The target was the toxin ParE1/3/4 from Methylobacteriaceae.

Target sequence: MTIRTTRRANLDLIEIYMSGAVKFGNAHAEHYYAGLKTLLALLEERPQMARLRDEFVRPVRLYPYRAHVVAYIEQADGILIVRVLHGRQNWARHLT

Starting nanobody, numbered sequentially along the chain: EVQLVESGGGLVQPGGSLRLSCTTSTSISSIEFVGWYRQAPGKQRELVASIRSDGKIIYADSMKGRFTISRDNARNTVFLEMNNLTTEDTAVYYCNAMYSENDELLTFYWGQGTQVTVSS

Computed backbone of the complex, before any changes:
């Protein structure tokens, strides 16, 4: 039904967009974000595409998108995007 | 939905200054990101400066400290102060906002643009 984002996830998304725009140009950043939105819509439709990971402080699902990983949880009416972090980051430190 | 209105463009001589304004229809303190972009004839739209809701500011390297972005929450306005303008700064300048209404996924909004012409 609905894709929601935490405040931190919004800042993550803005940083991803701006980093891409600075490094590769605005057209690249728009394309990257459009593809990410397509993935998020798929995850909202099928939240169990990624396994629930319970090795973190709170259970979370992780799904890769190109150079990043989307951390999300299933909600009654959709999904909540908790973080979107670079694939090489220490996930335990960022998911506490 | 967010509406953005740019103003303050015009004709200015090289070395001159202009102050652009972008007024938002929604409280600017709730908008996650506001940025200024420009597009010169025959070129791609490029970032000029941006300000996030947490206060982080980014400038494109080509501005070299000539431009200053700021915001006035009481007036729902983001400003771009442009100094030491050259003919290379001639472009349409666009305001952009990234906004998450009701904690939903970010949506991008663009204004109609304001023309800046630097000419002798």
């Amino acid at each position: 039904m609905t894709i929601r984002t935490t405040r931190r996830a919004n800042l993550d998304l803005i940083e991803i967009y701006m980093s891409g725009a600075v490094k590769f140009g605005n057209a690249h950043a728009e394309h990257y974000y459009a593809g990410l939105k397509t993935l998020l819509a798929l995850l909202e439709e099928r939240p169990q595409m990624a396994r629930l990971r319970d090795e973190f402080v709170r259970p979370v699902r992780l799904y890769p998108y190109r150079a990043h990983v989307v951390a999300y949880i299933e909600q009654a009416d959709g999904i909540l995007i908790v973080r979107v972090l670079h694939g090489r980051q220490n996930w335990a430190r960022h998911l506490t | 939905e967010v509406q953005l209105v740019e103003s303050g463009g015009g004709l200015v001589q090289p070395g001159g200054s202009l102050r652009l304004s972008c007024t938002t229809s929604t409280s600017i303190s709730s908008i996650e990101f506001v940025g200024w972009y420009r597009q010169a004839p025959g070129k791609q739209r490029e970032l000029v400066a941006s300000i996030r809701s947490d206060g982080k500011i980014i400038y494109a390297d080509s501005m070299k400290g000539r431009f200053t972005i700021s915001r006035d929450n009481a007036r729902n306005t983001v400003f771009l102060e442009m100094n030491n303008l050259t003919t290379e700064d001639t472009a349409v300048y666009y305001c952009n906002a990234m906004y998450s209404e009701n904690d939903e996924l970010l949506t991008f909004y663009w204004g109609q643009g304001t023309q800046v012409t630097v000419s002798s």

All structures and binding effects described here were computed by a predictive model, and none was measured in the laboratory.

## Variant 1

Should the binder carry phenylalanine 108 to tyrosine, its affinity for the target was predicted to fall. Both rings at this CDR3 position packed against target Tyr17 and Tyr33, and the added hydroxyl found no hydrogen-bonding partner. Elsewhere, binder Asn102 gained a backbone hydrogen bond to target Arg4, while binder Ser53 lost its bond to target Arg7. The hydroxyl may have been poorly accommodated, and the starting sequence remained the working design.

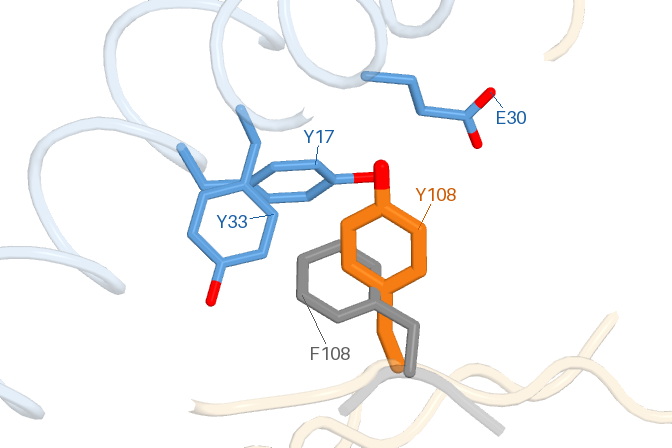
Phenylalanine 108 to tyrosine near target Tyr17, Glu30 and Tyr33, with the old side chain in gray, the new one in orange and target residues in blue. Only one of the repeated predictions is pictured each time, with dashes for its possible hydrogen bonds; only those that persist from model to model count as bonds in the text.

## Variant 2

Carrying methionine 98 to phenylalanine, the binder formed a predicted interaction weaker than that of the working design. This CDR3 methionine had rested on target Tyr17, and the ring reached target Ile14 as well. However, binder Glu32 and Arg52 no longer touched Ile14, and Arg52 lost its salt bridge to target Glu15. In this setting the ring apparently gained contact at its neighbors' expense. It was not retained.

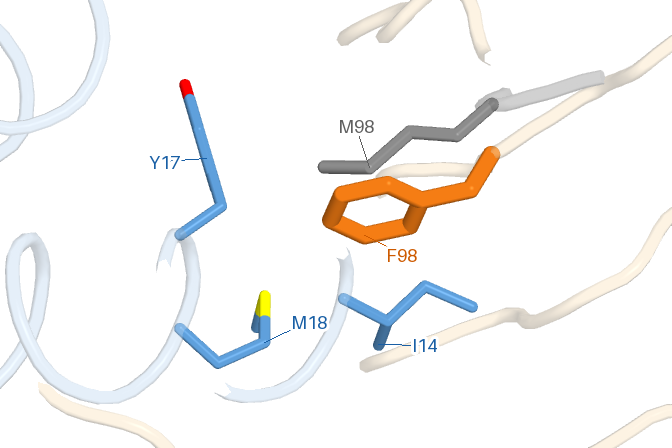
Methionine 98 to phenylalanine, with target Ile14, Tyr17 and Met18.

## Variant 3

Here glutamate 32 to leucine, leucine 106 to tryptophan and phenylalanine 108 to histidine were examined together. Predicted binding was enhanced, and this variant became the working design.

In CDR1, Leu32 gave up the glutamate's hydrogen bond to target Asn10 and packed against target Asn10, Leu11 and Ile14, a largely nonpolar stretch of helix. In CDR3, Trp106 lost the leucine's contact with target Leu13 but kept those with Asn10 and Ile14 and spread onto target Tyr17 and Tyr33. It preserved a backbone hydrogen bond to Tyr33 and added bonds to both Tyr33 and Asn10. His108 left Tyr33, still packed on Tyr17, and hydrogen-bonded to Tyr17 and target Glu30.

Binder Met98 also reached target Ile14 and Met18, and binder Ser100 bonded to Asn10, although binder Arg52 lost contact with Ile14. Broader packing and new polar contacts plausibly both helped, but this comparison could not apportion the gain.

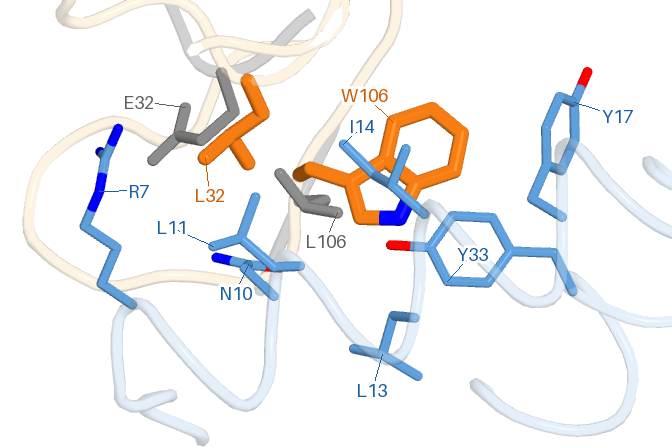
Leucine 106 to tryptophan and glutamate 32 to leucine, with target Arg7, Asn10, Leu11, Leu13, Ile14, Tyr17 and Tyr33.

## Variant 4

For leucine 32 to phenylalanine, serine 100 to methionine and leucine 105 to isoleucine, predicted binding was far lower. No reliable bound structure emerged, so the new contacts could not be assessed. Methionine lacks the hydroxyl with which Ser100 could bond to target Asn10, and phenylalanine added bulk beside the same helix. Isoleucine altered the branching of a CDR3 leucine that had nestled against target Ile3, Thr5, Lys37 and Leu40. Any of these might have been responsible, and none was kept.

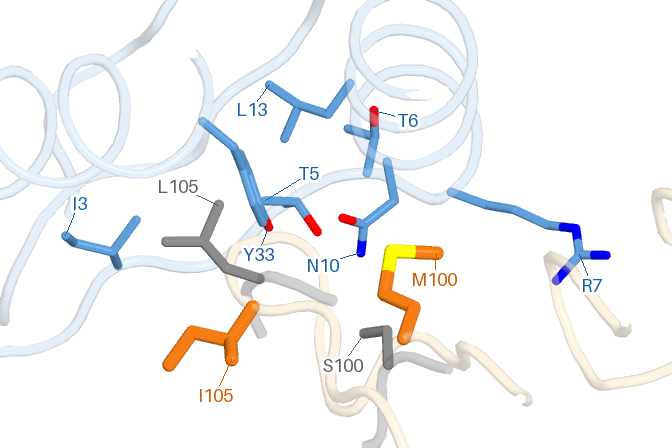
Leucine 105 to isoleucine and serine 100 to methionine, laid onto the earlier design's pose, with target Ile3, Thr5, Thr6, Arg7, Asn10, Leu13 and Tyr33.

## Variant 5

Should glutamate 104 to glutamine be made, recognition of the target was expected to improve. Both residues at this CDR3 position formed backbone hydrogen bonds to target Thr5 and Asn10, so the contacts did not explain the gain. One possibility is that a neutral amide, similar in shape to glutamate, was less costly to hold near the interface. This variant became the working design.

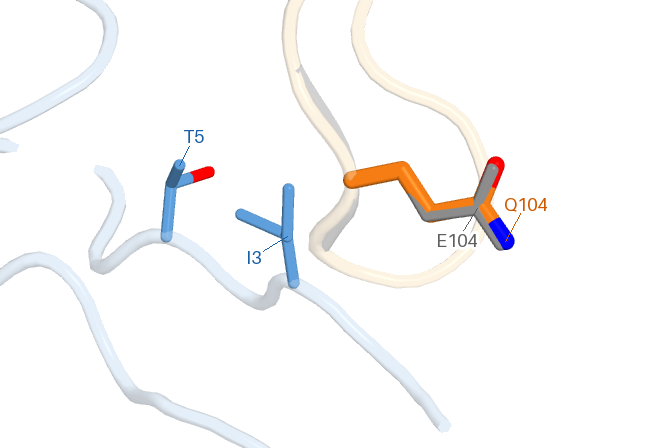
Glutamate 104 to glutamine, with target Ile3 and Thr5.

## Variant 6

Should the binder carry serine 100 to methionine, glutamine 104 to arginine and leucine 105 to phenylalanine, its affinity was predicted to fall steeply. The model could not place it on the target with confidence. Every replacement enlarged a side chain in the part of CDR3 that had engaged target Ile3, Thr5 and Asn10, and arginine also brought a positive charge. Crowding was a possible cause, but no single replacement could be blamed, and the working design stood.

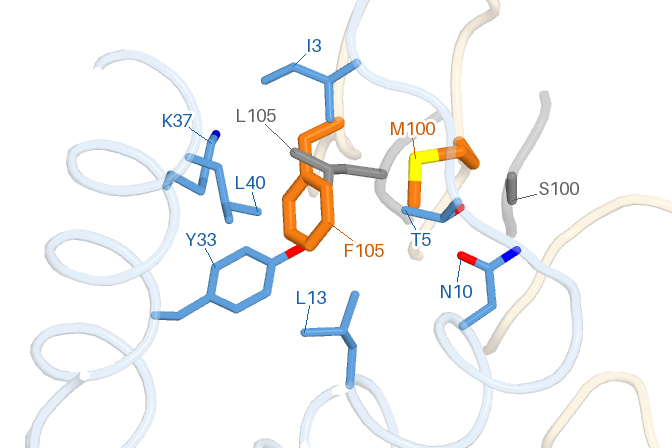
Leucine 105 to phenylalanine and serine 100 to methionine, with target Ile3, Thr5, Asn10, Leu13, Tyr33, Lys37 and Leu40.

## Variant 7

Carrying isoleucine 28 to valine, glutamine 104 to aspartate and tryptophan 106 to isoleucine, the binder formed a much weaker predicted interaction than the working design did. Position 28 in CDR1 had no consistent target contact in either form. Asp104 kept the backbone bond to target Thr5 but lost that to target Asn10. Ile106 touched target Asn10, Leu13 and Tyr33 without reaching Ile14 or Tyr17, and its hydrogen bonding shrank to the backbone link with Tyr33.

Binder His108 gained packing on Tyr33 but lost its bonds to target Tyr17 and Glu30, and binder Leu32 left target Leu11. The losses pointed to the CDR3 replacements without separating them, and the variant was set aside.

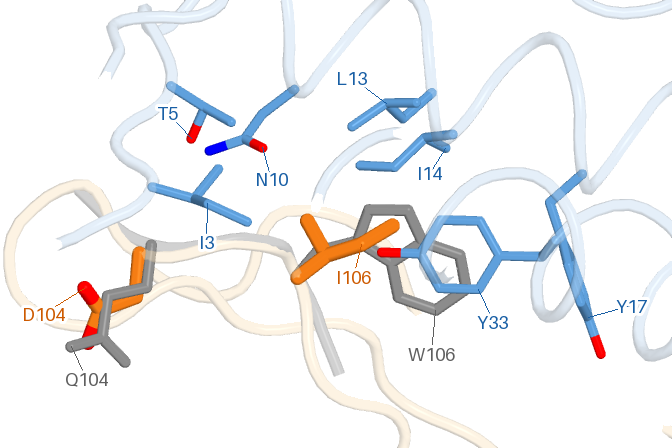
Tryptophan 106 to isoleucine and glutamine 104 to aspartate, with target Ile3, Thr5, Asn10, Leu13, Ile14, Tyr17 and Tyr33.

## Variant 8

Here leucine 32 to methionine, phenylalanine 33 to tyrosine and tyrosine 59 to glutamate were examined. Predicted binding was essentially unaffected. Met32 kept target Asn10 and Ile14 but missed Arg7 and Leu11, which the leucine had touched. The binder's new Tyr33, also in CDR1, still packed on target Ile14 and Met18 and added packing and a hydrogen bond with target Glu15. Position 59 in CDR2 made no lasting contact either way.

Binder Ser53 lost its bond to Arg7, and binder Asp103 lost a backbone bond to target Thr5. Gains and losses may have cancelled, and the working design was unchanged.

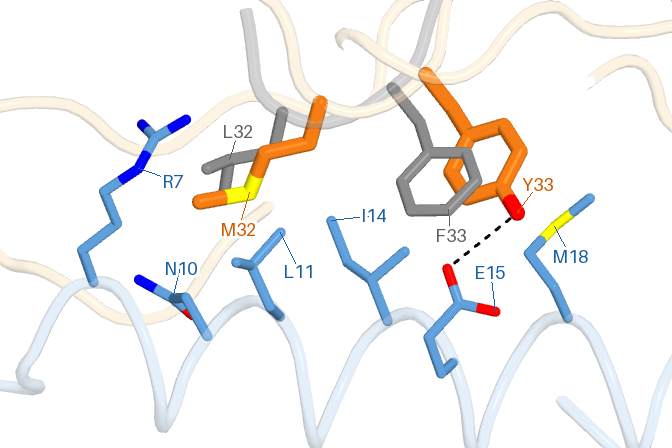
Leucine 32 to methionine and phenylalanine 33 to tyrosine, with target Arg7, Asn10, Leu11, Ile14, Glu15 and Met18.

## Variant 9

For serine 50 to isoleucine, predicted binding was lower. The CDR2 serine had only grazed target Met18, whereas isoleucine packed against it, a chemically reasonable pairing. However, binder Lys56 lost its salt bridge to target Glu15. The extra bulk may have shifted CDR2 enough to cost more than it gained, and the serine was kept.

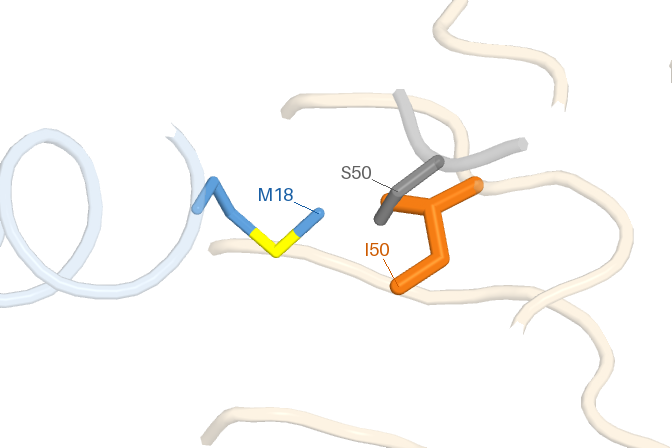
Serine 50 to isoleucine, with target Met18.

## Variant 10

Should tryptophan 106 to isoleucine be made alone, recognition of the target was expected to deteriorate sharply. Isoleucine again gained target Leu13 while giving up Ile14, Tyr17 and all hydrogen bonding except the backbone link to target Tyr33. Binder Leu32 lost target Leu11, binder Leu105 lost target Ile3, and binder Asp103 lost a backbone bond to target Thr5.

This replacement was therefore sufficient for a loss like that of variant 7, probably because a compact side chain could not span the surface covered by the indole. Tryptophan stayed.

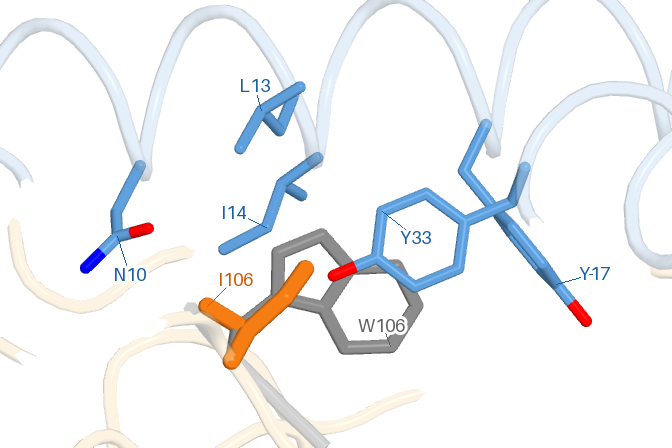
Tryptophan 106 to isoleucine, with target Asn10, Leu13, Ile14, Tyr17 and Tyr33.

## Variant 11

Should the binder carry leucine 32 to isoleucine, aspartate 103 to glutamate and leucine 105 to lysine, its affinity was predicted to drop greatly. No dependable complex was obtained. The first two replacements were conservative, although they reshaped residues that had touched the target's Arg7 to Ile14 stretch and its Thr5, respectively. Lysine put a positive charge where leucine had met target Ile3, Leu40 and the similarly positive Lys37. That made it a plausible but unproven cause, and none of the replacements was adopted.

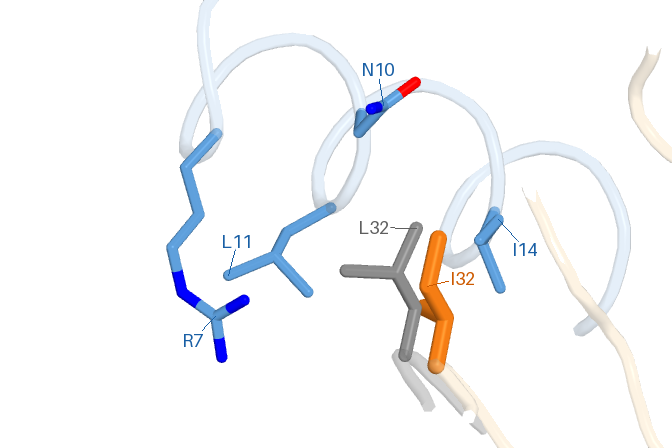
Leucine 32 to isoleucine, with target Arg7, Asn10, Leu11 and Ile14.

## Variant 12

Carrying methionine 98 to tryptophan, the binder formed a predicted interaction far weaker than that of the working design. Methionine had touched target Ile14, Tyr17 and Met18, and the larger residue lost Met18. Binder Trp106 also lost Tyr17, while binder Leu105 left target Ile3 and binder Asp103 lost a backbone bond to target Thr5. A second indole here seemed to crowd the first and unsettle the loop, and methionine was retained.

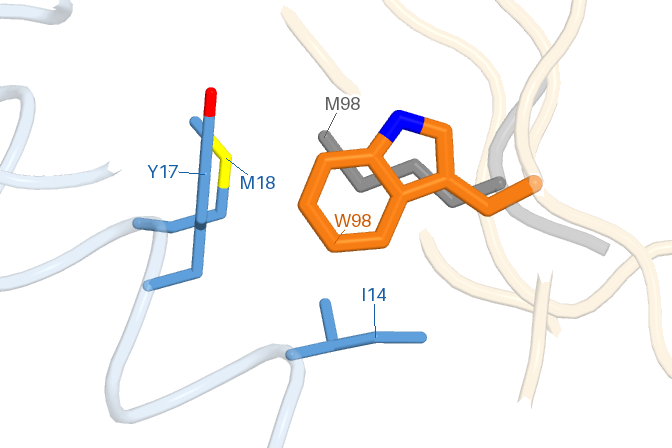
Methionine 98 to tryptophan, with target Ile14, Tyr17 and Met18.

## Variant 13

Here aspartate 103 to histidine, glutamine 104 to threonine and leucine 105 to tyrosine were examined. Predicted binding was greatly diminished, and the binder's placement was too uncertain to assign contacts. In the working design, this CDR3 segment had paired its backbone with the target strand at Thr5 and set Leu105 against target Ile3, Lys37 and Leu40. Changing the whole segment may have disrupted that fit, and the variant was not carried forward.

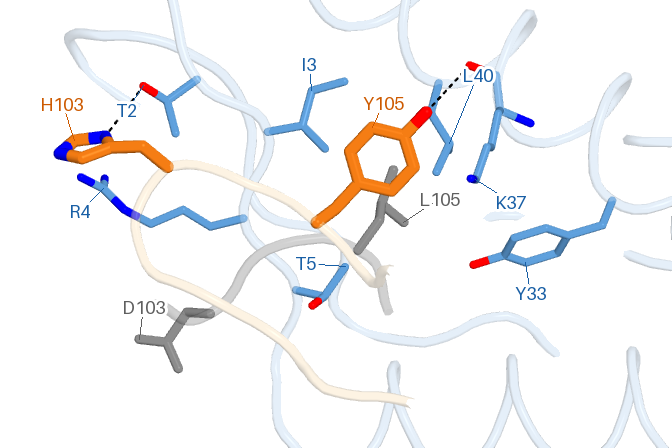
Leucine 105 to tyrosine and aspartate 103 to histidine, with target Thr2, Ile3, Arg4, Thr5, Tyr33, Lys37 and Leu40.

## Variant 14

For leucine 105 to tyrosine alone, predicted binding was far lower. Tyrosine kept contact with target Ile3 but lost Thr5, Lys37 and Leu40. Binder Trp106 also stopped packing on target Asn10, and binder Leu32 left target Leu11. The site between the target's strand and helix appeared to be closely fitted to leucine, a reading consistent with the losses in the variants containing isoleucine, phenylalanine or lysine there. Leucine was kept.

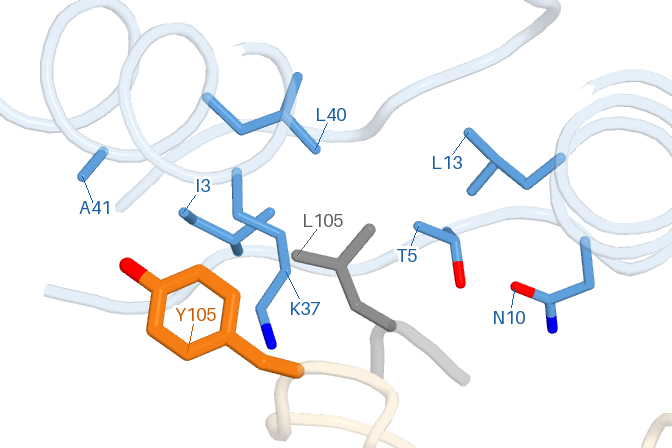
Leucine 105 to tyrosine, with target Ile3, Thr5, Asn10, Leu13, Lys37, Leu40 and Ala41.

## Variant 15

Should methionine 98 to phenylalanine be made in the current working design, recognition of the target was expected to continue about unaltered. The ring reproduced the methionine's packing on target Ile14, Tyr17 and Met18, with no contacts lost elsewhere. The same replacement had lowered predicted binding in variant 2, so its effect evidently depended on the surrounding binder residues. With no advantage apparent, methionine stayed.

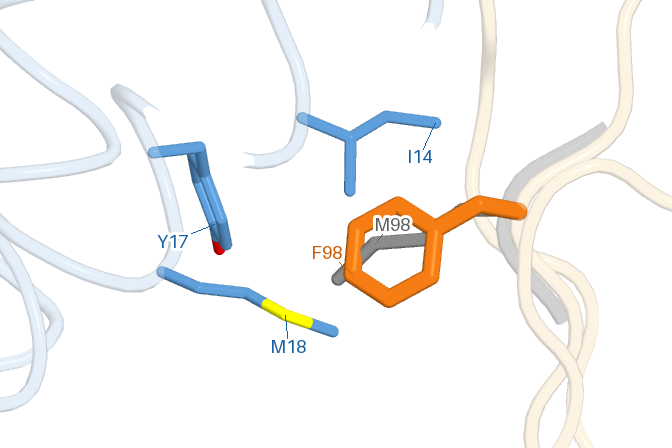
Methionine 98 to phenylalanine, with target Ile14, Tyr17 and Met18.

## Variant 16

Should the binder carry aspartate 103 to valine, its affinity was predicted to fall markedly. Valine preserved the backbone pairing with target Thr5 and packed on target Arg4, but lost the aspartate's additional hydrogen bond to Thr5. That small change hardly explained so large an effect. Aspartate may also have stabilized the loop's shape or complemented the charge of Arg4, although no salt bridge was seen. It was retained.

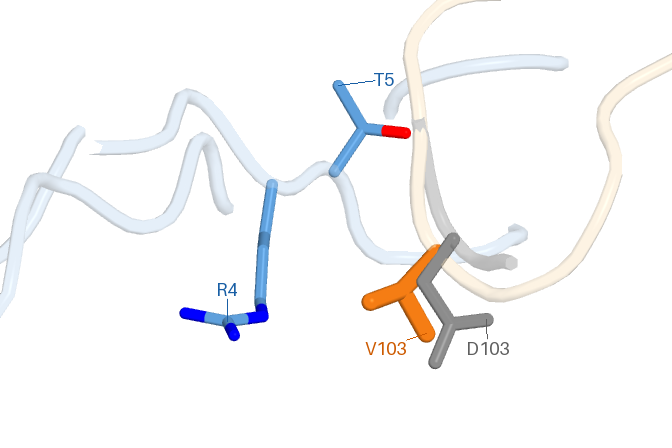
Aspartate 103 to valine, with target Arg4 and Thr5.

## Variant 17

Carrying tryptophan 106 to leucine, which restored the starting residue, the binder formed a predicted interaction much weaker than that of the working design. Leucine touched target Asn10, Leu13 and Ile14, but lacked the packing on target Tyr17 and Tyr33 and kept only the backbone hydrogen bond to Tyr33.

Binder His108 gained contact with Tyr33, while binder Leu32 lost target Leu11, binder Leu105 lost target Ile3, and binder Asp103 lost a bond to target Thr5. This reversal suggested that tryptophan had contributed substantially to the gain in variant 3, and it remained in place.

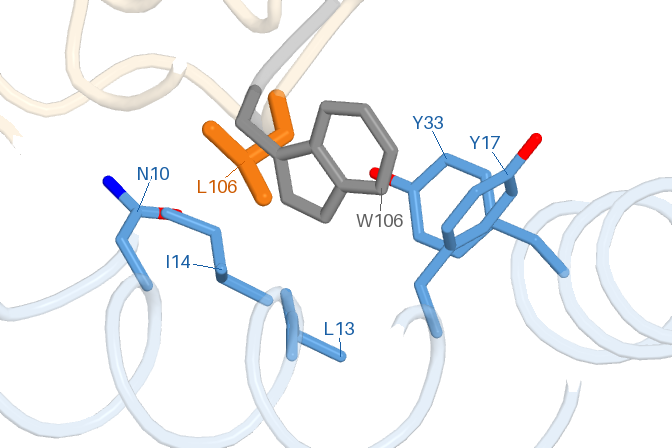
Tryptophan 106 to leucine, with target Asn10, Leu13, Ile14, Tyr17 and Tyr33.

## Variant 18

Here tryptophan 106 to methionine was examined. Predicted binding was strongly diminished. Methionine packed on target Leu13, Ile14 and Tyr33 but lost Asn10 and Tyr17, and only the backbone hydrogen bond to Tyr33 survived. Binder His108 lost its bond to Tyr17, binder Asp103 lost a bond to target Thr5, and binder Leu32 left target Leu11. A flexible chain apparently substituted for the broad indole no better than the branched ones had, and the working design was unchanged.

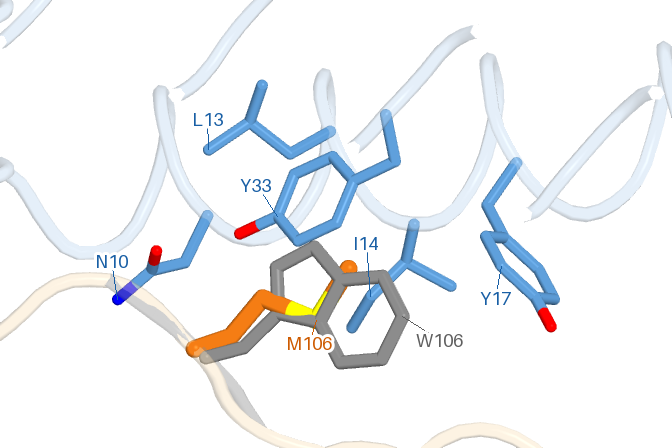
Tryptophan 106 to methionine, with target Asn10, Leu13, Ile14, Tyr17 and Tyr33.

## Variant 19

For phenylalanine 33 to asparagine, predicted binding was higher. The smaller CDR1 residue kept contact with target Ile14, lost target Met18 and made no new hydrogen bond, so the contacts did not account for the improvement. Removing the ring may have given neighboring side chains more room, although tyrosine had been tolerated here as part of variant 8. This variant became the working design.

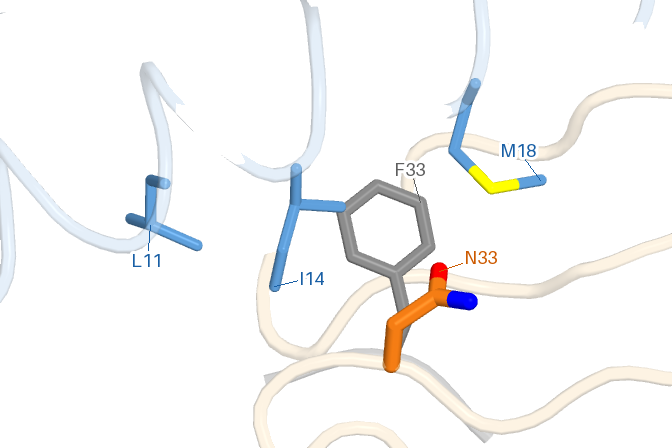
Phenylalanine 33 to asparagine, with target Leu11, Ile14 and Met18.

## Final design

Variant 19 was the best design overall, with a confidently modelled interface and far better predicted binding than the starting nanobody. It carried glutamate 32 to leucine, phenylalanine 33 to asparagine, glutamate 104 to glutamine, leucine 106 to tryptophan and phenylalanine 108 to histidine.

Final sequence: EVQLVESGGGLVQPGGSLRLSCTTSTSISSILNVGWYRQAPGKQRELVASIRSDGKIIYADSMKGRFTISRDNARNTVFLEMNNLTTEDTAVYYCNAMYSENDQLWTHYWGQGTQVTVSS

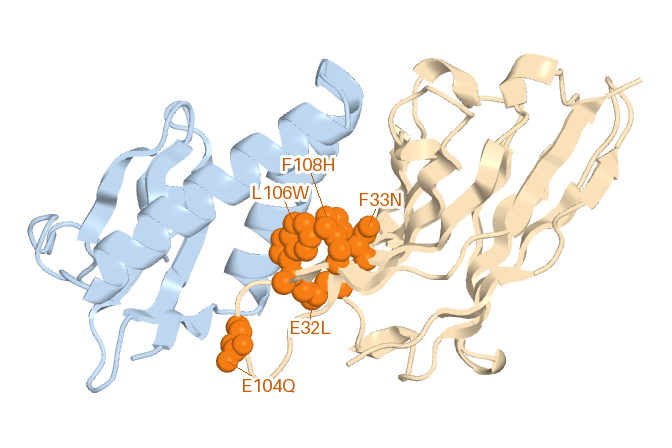
The final complex, with the target in pale blue, the binder in pale orange and side chains that differ from the start as orange spheres.

## What the predictions favored

The predictions favored a CDR3 that paired with the target's strand and packed closely against its helices. Binder position 106 called for tryptophan, which spanned target Asn10, Ile14, Tyr17 and Tyr33. Position 105 was best served by leucine, set among target Ile3, Thr5, Lys37 and Leu40. Aspartate at 103 and neutral glutamine at 104 were preferred along target Thr5, and methionine or phenylalanine at 98 covered target Ile14, Tyr17 and Met18 in the later designs.

Around this core, asparagine was preferred to phenylalanine at binder position 33. Binder Leu32 supplied nonpolar packing near target Leu11, while binder Ser100 bonded to target Asn10 and His108 to target Tyr17 and Glu30, although none of these was tested alone. In CDR2, Arg52 and Lys56 paired with target Glu15, and Ser53 bonded to target Arg7. Binder Leu47 and Ile58 touched target Met18, and binder Tyr37 touched target Asn26.

The predictions disfavored aliphatic residues at binder position 106, tyrosine at 105, valine at 103, tryptophan at 98, isoleucine at 50 and, in the starting design, tyrosine at 108. Added bulk tended to be unfavorable when it cost contacts nearby, particularly the salt bridges to target Glu15 or the hold on the target's strand.